# Reading a minibinder's interface with a DUF427 domain-containing protein

The target, a DUF427 domain-containing protein: MTTPASHPKTTGTSGGHRVDVERGAQHVTVTIDGRVVAESTRPLLVHETGLPVRYYLPPEDVDLTLFEPTDTHTICPFKGEAAYWTYRGQAGEGAEPRPDVVWAYPQPIEKVSEIKDHLSFYDEVAKIDVAE

The starting binder, 77 residues long: QEDIDLKDIKQIFKELAKIVKRKKKKNPNDKKLKEVEKLLDKMEKKINEGGSDESSLEEMIELLMEILQKAGLFHIR

Backbone model:
Amino acid sequence: MTTPASHPKTTGTSGGHRVDVERGAQHVTVTIDGRVVAESTRPLLVHETGLPVRYYLPPEDVDLTLFEPTDTHTICPFKGEAAYWTYRGQAGEGAEPRPDVVWAYPQPIEKVSEIKDHLSFYDEVAKIDVAE
Amino acid sequence: QEDIDLKDIKQIFKELAKIVKRKKKKNPNDKKLKEVEKLLDKMEKKINEGGSDESSLEEMIELLMEILQKAGLFHIR
Repeated sequence: MTTPASHPKTTGTSGGHRVDVERGAQHVTVTIDGRVVAESTRPLLVHETGLPVRYYLPPEDVDLTLFEPTDTHTICPFKGEAAYWTYRGQAGEGAEPRPDVVWAYPQPIEKVSEIKDHLSFYDEVAKIDVAE
Repeated sequence: QEDIDLKDIKQIFKELAKIVKRKKKKNPNDKKLKEVEKLLDKMEKKINEGGSDESSLEEMIELLMEILQKAGLFHIR
């Protein structure tokens, strides 16, 4: 029996820009300032033209108590509107905030609908460790 | 179809217009936002012309990217 739902979704334009969403099984651990903030074995791998692979994690696998949603919004024409979170650490810790280090697409375009609400991290701030 | 189509472009345009409207409400005399609004009007006209061929969609995507860059809203990471 063929299972079309398991096929990666690809979004492209006539200009050659492609977005491919792949379900992974890698063990992904995300660390900010020495603290593990996320750990998942069910990442989405987003392969996008001109970018390194990005790991998008289910929100259930991220400790969102360490983050504060921010007013920042951006738009990717190939994925939709992104919403952002700032890392604050634990309450009372006095950690230096890491602004807009996490993003997600609450209403992605249909072609990449799988990434809805999955969280991704800027690797300039977050250390992302991936094991097969 | 896996290619971006006119439906996707309309969704992105609606989201973009909403964000620009909010930014303009906060800063009504911002010259950059006035330029962005002119480009949004141009984009709306292209959308209303209704071309769904590859060339028309490419032009809309390119204009959309220009608007996002000028508005400081383009996701580049």

The site includes a target strand running through Thr74, Ile75 and Cys76, the loop at Pro77 and Phe78, and another loop carrying Ile109, Glu110 and Lys111. The binder meets it with its first and third helices and the loops at both ends. All structures here come from models, and all effects on binding are predicted from those models rather than measured.

Each candidate makes its substitutions in the binder, starting from the best design so far, and is compared with that design.

## 1. Position 15

Does binding rise with glutamine in place of Glu15?

Prediction: Yes, it rises. In the first helix, Glu15 hydrogen-bonds to the backbone of target Glu81, bringing two negative charges close together. Glutamine keeps that bond, rests against the same residue and also bonds to the backbone of target Gln107. Relief of the repulsion plausibly helps. This becomes the best design so far.

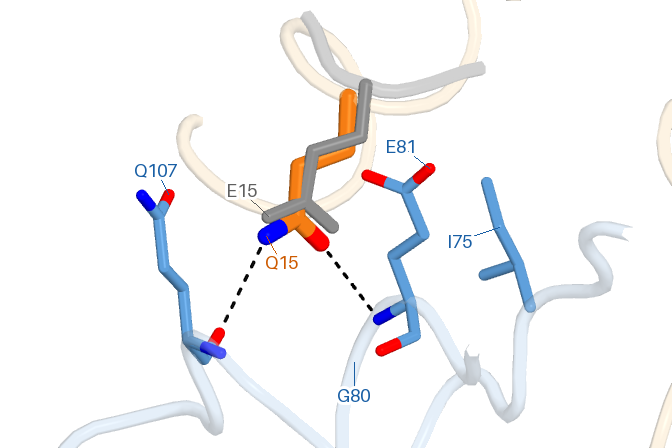
Glutamine (orange) in place of Glu15 (gray), with target residues including Glu81 and Gln107 in blue. The close-ups each come from a single predicted structure, whose polar contacts are dashed; the discussion ignores those that don't recur across predictions.

## 2. Positions 4, 74 and 75

How does affinity change with leucine in place of Ile4, leucine in place of Phe74 and lysine in place of His75?

Prediction: It probably rises. Leu4 still meets target Phe78, and Leu74 target Pro77. Lys75 keeps the backbone pairing with target Ile75 but gives up histidine's hydrogen bonds to target Thr74, Tyr84 and Tyr105. These contacts do not readily explain the gain, and no single substitution can claim it. All three carry forward.

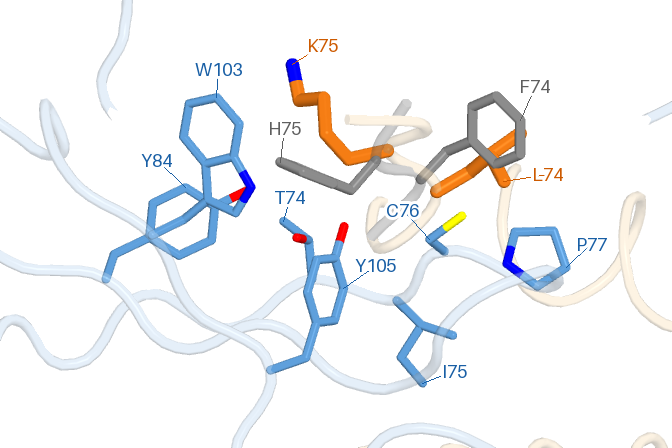
Lysine in place of His75 and leucine in place of Phe74, with target Thr74, Ile75 and Pro77.

## 3. Positions 2, 55 and 73

Judge phenylalanine in place of Glu2, aspartate in place of Ser55 and valine in place of Leu73: does binding drop?

Prediction: No, it holds steady. Phe2 reaches beyond target Lys111 to touch target Phe78 and Ile109, without evident benefit. Position 55 still has no lasting contact, and Val73 keeps the backbone bond to target Ile75. None is retained.

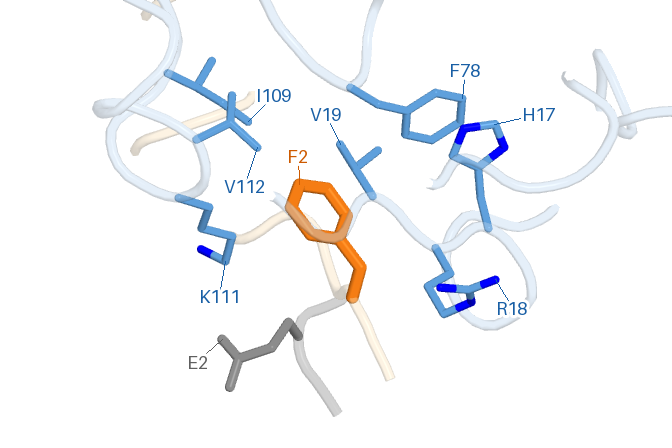
Phenylalanine in place of Glu2, with target Phe78, Ile109 and Lys111.

## 4. Positions 2, 12 and 73

Is binding enhanced by leucine in place of Glu2, phenylalanine in place of Ile12 and histidine in place of Leu73?

Prediction: No, it is greatly diminished. The binder cannot be placed reliably, so its new contacts are unknown. Ile12 fits against target Pro77 and Ile109, where a ring may be too bulky, although either other substitution could be responsible. The candidate is set aside.

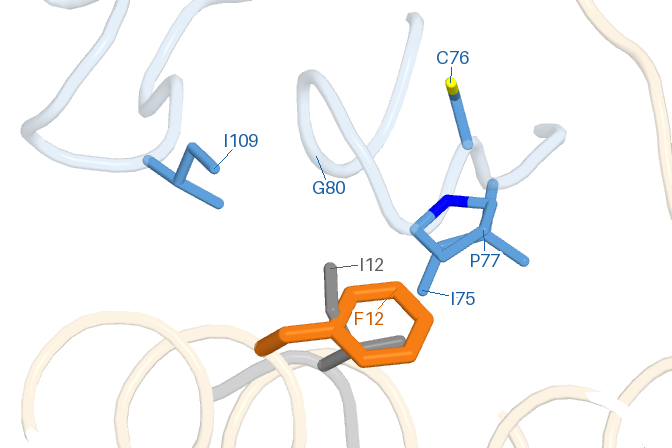
Phenylalanine in place of Ile12, with target Pro77 and Ile109.

## 5. Position 3

Does binding rise with asparagine in place of Asp3?

Prediction: No, it stays flat. Both residues hydrogen-bond to the backbone of target Gly15, while packing moves from target Ser14 to Gly15. The negative charge seems dispensable in this loop. Asp3 stays.

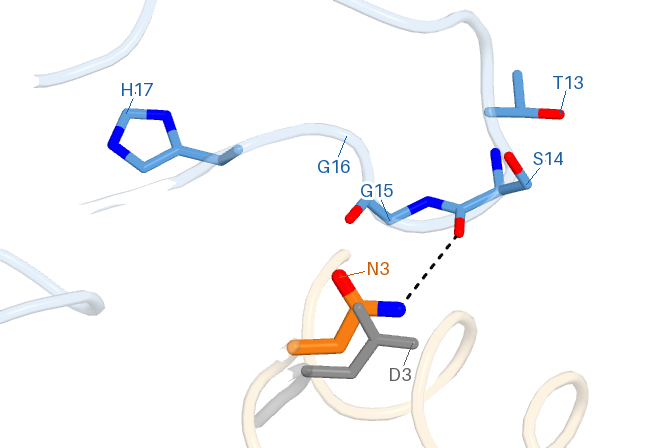
Asparagine in place of Asp3, with target Ser14 and Gly15.

## 6. Positions 7, 8 and 74

What happens to affinity with arginine in place of Lys7, tyrosine in place of Asp8 and tryptophan in place of Leu74?

Prediction: It probably falls steeply. Arg7 preserves the salt bridge to target Glu110 and Trp74 still touches target Pro77, but uncharged Tyr8 cannot form aspartate's bridge to target Lys111. The binder shifts, and its Gln11 loses hydrogen bonds to the target backbone at Gln107 and Pro108. Tyr8 is a suspect, though not isolated here. Nothing is kept.

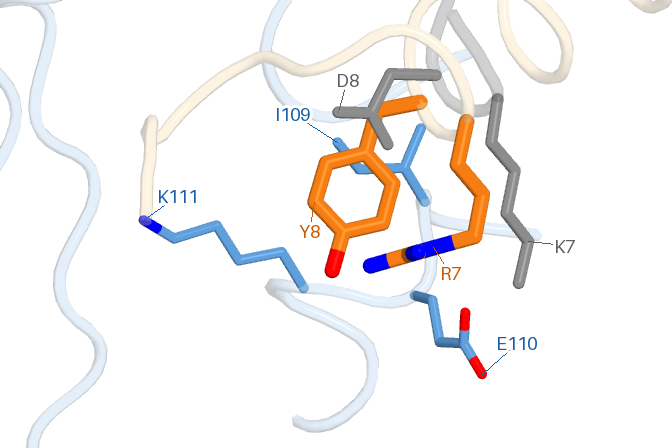
Tyrosine in place of Asp8 and arginine in place of Lys7, with target Ile109, Glu110 and Lys111.

## 7. Position 12

Is binding enhanced by valine in place of Ile12?

Prediction: No, it is essentially unaltered. Valine, one carbon smaller, stays against target Pro77 but no longer reaches target Ile109, suggesting that this second contact matters little. Ile12 remains in the best design so far.

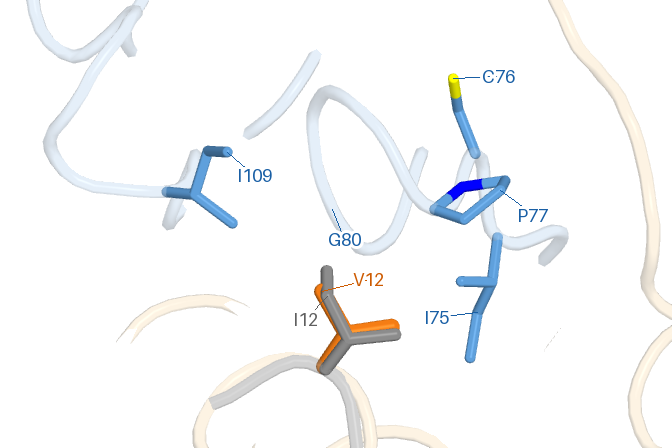
Valine in place of Ile12, with target Pro77 and Ile109.

## 8. Position 77

Judge asparagine in place of Arg77: does binding drop?

Prediction: No, it holds steady. The terminal arginine uses its backbone to bond to target Lys79 and Tyr105. Asparagine's side chain bonds to target Tyr84, Tyr105 and Tyr122, and its backbone to target Tyr56, while contact with target Trp103 persists. An amide suits tyrosine hydroxyls, but the cost of shedding water may offset the new bonds. This candidate is not adopted.

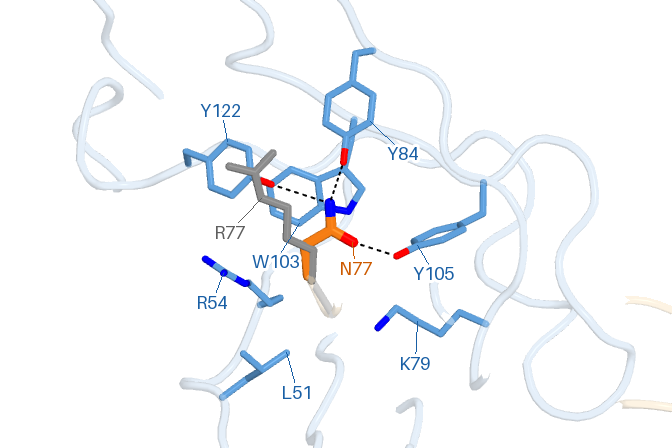
Asparagine in place of Arg77, with target Tyr84, Trp103, Tyr105 and Tyr122.

## 9. Position 68

Does binding rise with tyrosine in place of Leu68?

Prediction: No, it falls sharply. From the third helix, Leu68 covers the nonpolar side chains of target Ile75 and Pro77. With tyrosine, no trustworthy arrangement of the complex emerges. Its larger ring and polar tip probably fit this patch poorly, and leucine stays.

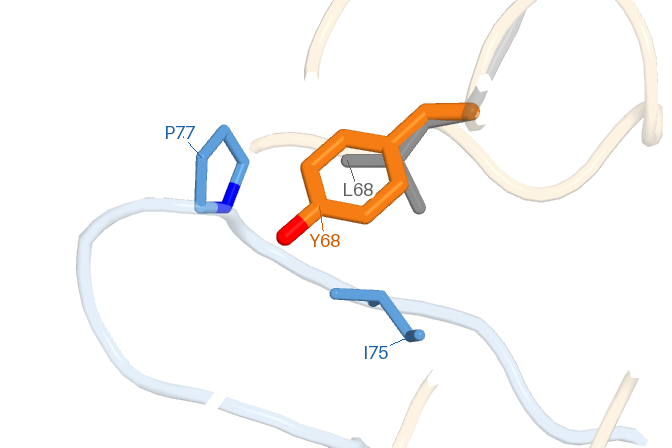
Tyrosine in place of Leu68, with target Ile75 and Pro77.

## 10. Position 8

How does phenylalanine in place of Asp8 change affinity?

Prediction: It probably lowers it greatly. The ring finds nonpolar partners in target Pro77, Phe78 and Ile109, but the salt bridges from binder positions 8 and 5 to target Lys111 both disappear. Binder Leu4 also leaves target Phe78, and binder Gln11 loses its bond to target Gln107. The ring appears to disrupt more than it supplies, so Asp8 stays.

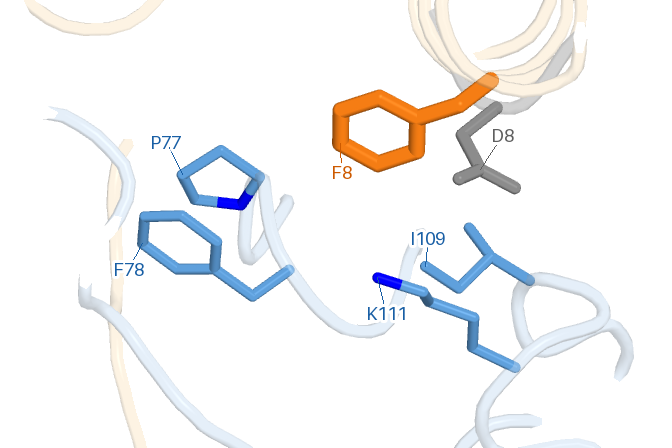
Phenylalanine in place of Asp8, with target Pro77, Phe78, Ile109 and Lys111.

## 11. Positions 11, 12 and 77

Is binding enhanced by histidine in place of Gln11, valine in place of Ile12 and asparagine in place of Arg77?

Prediction: Yes, it is enhanced. His11 keeps the bond to target Gln107's backbone and the packing against target Ile109, but loses the bond to target Pro108. Val12 sits against target Pro77, and Asn77 again bonds to target Tyr84, Tyr105 and Tyr122.

Valine and asparagine each make little difference alone, so the gain may come from histidine or from the combination; the contacts do not settle which. All three enter the best design so far.

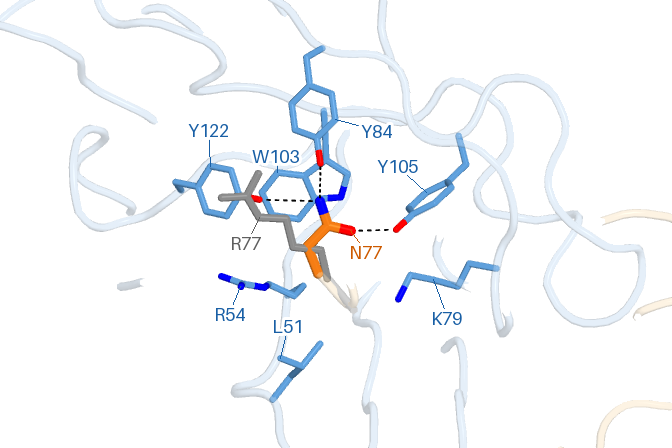
Asparagine in place of Arg77, with target Tyr84, Tyr105 and Tyr122.

## 12. Positions 4, 54 and 68

Consider histidine in place of Leu4, phenylalanine in place of Glu54 and lysine in place of Leu68: does binding drop?

Prediction: Yes, it drops. His4 abandons target Phe78, while position 54 remains peripheral. Lys68 bonds to the backbone of target Ile75 but loses target Pro77. The binder shifts, bringing its Asp8 near the like charge of target Glu110. Lost nonpolar packing is a plausible cause, and the candidate is dropped.

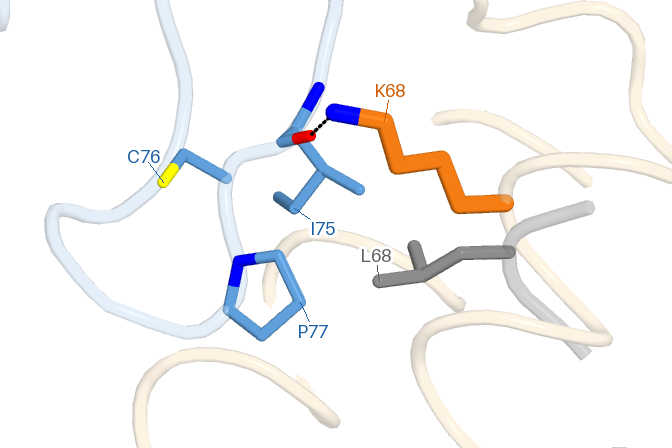
Lysine in place of Leu68, with target Ile75, Cys76 and Pro77.

## 13. Positions 58, 68 and 77

Does binding rise with lysine in place of Glu58, phenylalanine in place of Leu68 and threonine in place of Asn77?

Prediction: No, it falls a long way. Position 58 only grazes the target either way. Phe68 still covers target Ile75 and Pro77, yet binder Lys75 loses its backbone pairing and binder Leu74 its packing. Thr77 keeps the bond to target Tyr105 but loses those to target Tyr84 and Tyr122. Either the ring or the threonine might unsettle the tail. None carries forward.

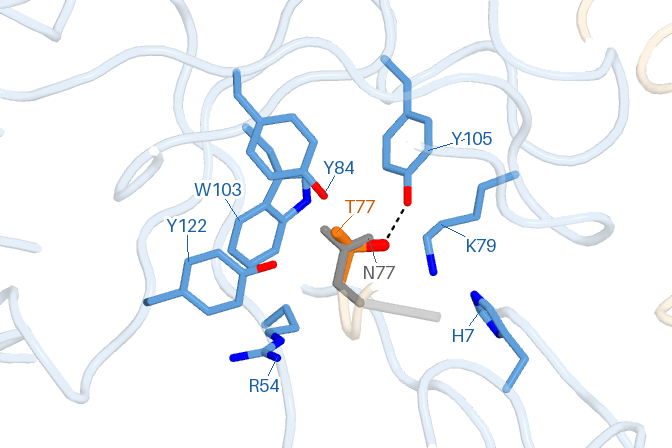
Threonine in place of Asn77, with target Tyr84, Trp103, Tyr105 and Tyr122.

## 14. Positions 8, 19 and 76

How does affinity respond to tryptophan in place of Asp8, histidine in place of Ile19 and phenylalanine in place of Ile76?

Prediction: It probably falls sharply. Trp8 loses the salt bridge to target Lys111, and binder Leu4 again leaves target Phe78. His19 trades packing against target Ile75 for a hydrogen bond to target Glu81, while Phe76 moves from target Cys76 to Pro77. The resemblance to Phe8 suggests trouble at position 8 without clearing the others. All are discarded.

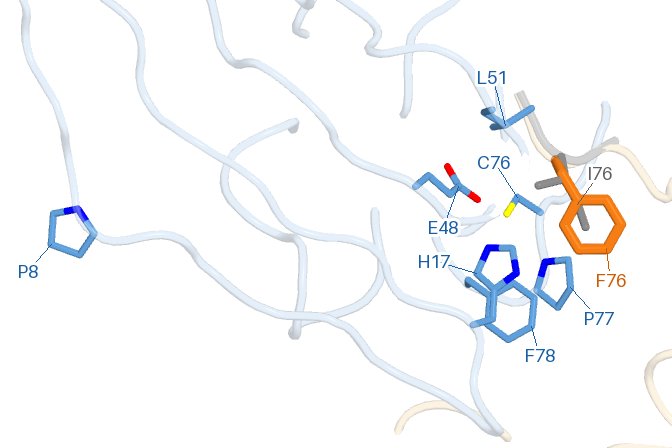
Phenylalanine in place of Ile76, with target His17, Cys76, Pro77 and Phe78.

## 15. Positions 16, 19 and 54

Is binding enhanced by tyrosine in place of Leu16, methionine in place of Ile19 and valine in place of Glu54?

Prediction: No, it is diminished. Tyr16 merely brushes target Ile75, where leucine packs properly. Met19 keeps isoleucine's partners and adds target His73, and Val54 makes no lasting contact. Poorer coverage of target Ile75 may explain the loss. The best design so far stands.

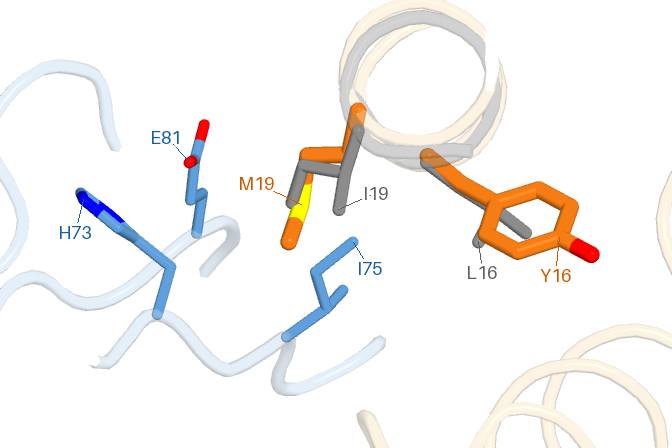
Methionine in place of Ile19 and tyrosine in place of Leu16, with target His73, Ile75 and Glu81.

## 16. Positions 3, 8 and 74

Judge tyrosine in place of Asp3, glutamate in place of Asp8 and lysine in place of Leu74: does binding drop?

Prediction: No, it holds steady. Tyr3 turns a marginal contact into broad packing that includes target Val19, Phe78 and Ile109, and Lys74 still meets target Pro77. Although Glu8 keeps the negative charge, neither it nor binder Asp5 bridges to target Lys111. Gains and losses may cancel. Nothing is retained.

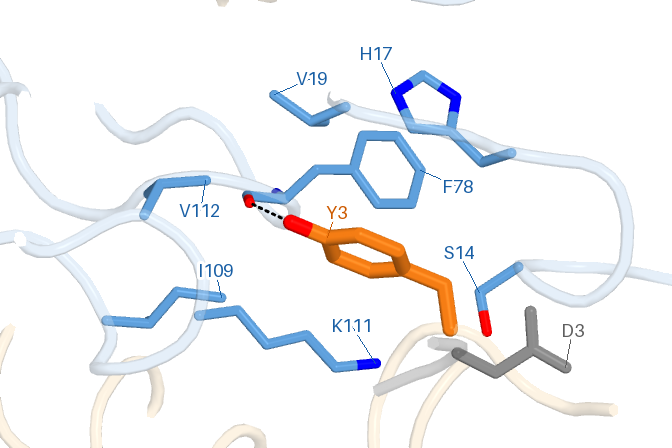
Tyrosine in place of Asp3, with target Ser14, Val19, Phe78, Ile109 and Lys111.

## 17. Positions 19, 54 and 58

Does binding rise with threonine in place of Ile19, glutamine in place of Glu54 and leucine in place of Glu58?

Prediction: No, it stays flat. Thr19 exchanges packing against target Ile75 and Glu81 for a hydrogen bond to the latter, perhaps an even trade. Positions 54 and 58 have little contact before or after. The candidate is left behind.

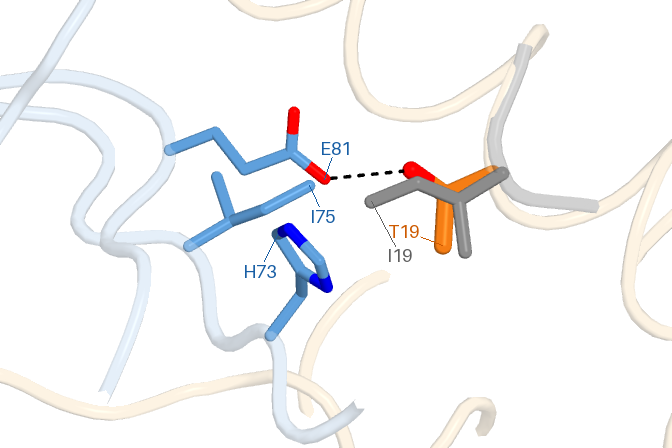
Threonine in place of Ile19, with target His73, Ile75 and Glu81.

## 18. Positions 4, 15 and 68

How does affinity change with glycine in place of Leu4, asparagine in place of Gln15 and methionine in place of Leu68?

Prediction: It probably falls. Gly4 has no side chain to offer target Phe78, and the shorter Asn15 loses the bonds to the target backbone at Glu81 and Gln107. Met68 keeps leucine's partners. Lost reach at positions 4 and 15 could account for the result, though neither is tested alone. None is kept.

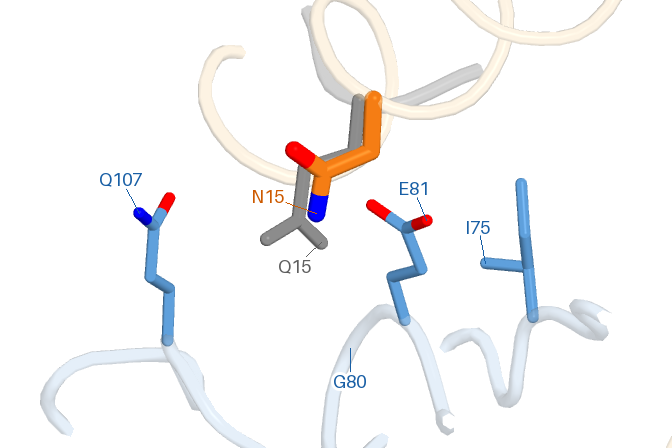
Asparagine in place of Gln15, with target Glu81 and Gln107.

## What this target wants

The best design overall is candidate 11, which carries Leu4, His11, Val12, Gln15, Leu74, Lys75 and Asn77. It is predicted to bind far better than the starting binder, and its interface is modelled with confidence.

Its sequence: QEDLDLKDIKHVFKQLAKIVKRKKKKNPNDKKLKEVEKLLDKMEKKINEGGSDESSLEEMIELLMEILQKAGLLKIN

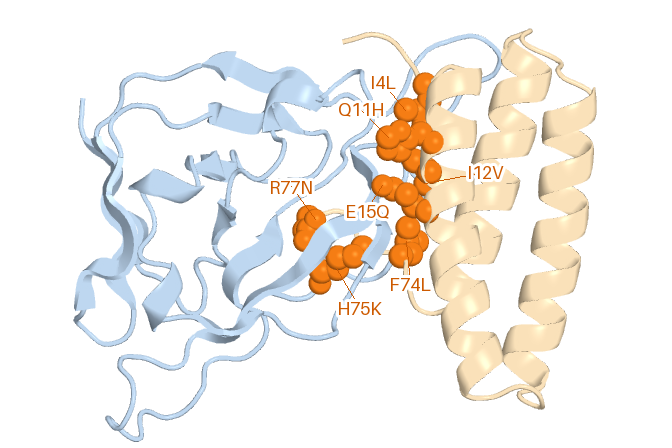
The whole final complex, with the target pale blue, the binder pale orange and the side chains that differ from the start as orange spheres.

The predictions favor moderately sized aliphatic side chains over target Ile75, Pro77 and Phe78: leucine at binder positions 4, 16 and 68, and valine or isoleucine at 12. Around this patch, they favor binder Asp8 paired with target Lys111, alongside the salt bridges from binder Asp5 and Lys7. Beside target Glu81 they favor binder Gln15, which is uncharged and long enough to reach the target backbone.

In the favored model, binder positions 73 and 75 pair through their backbones with target Ile75, and binder Asn77 bonds to the target's tyrosines, although a predicted gain appears only when binder His11 and Val12 accompany it.

The predictions argue against aromatic rings at positions 8 and 68, where single substitutions are enough to do great harm. Rings at 12 and 16 are also suspect, on the weaker evidence of combined substitutions. Extra contacts from positions 2 and 3 bring no net predicted gain in the combinations tried.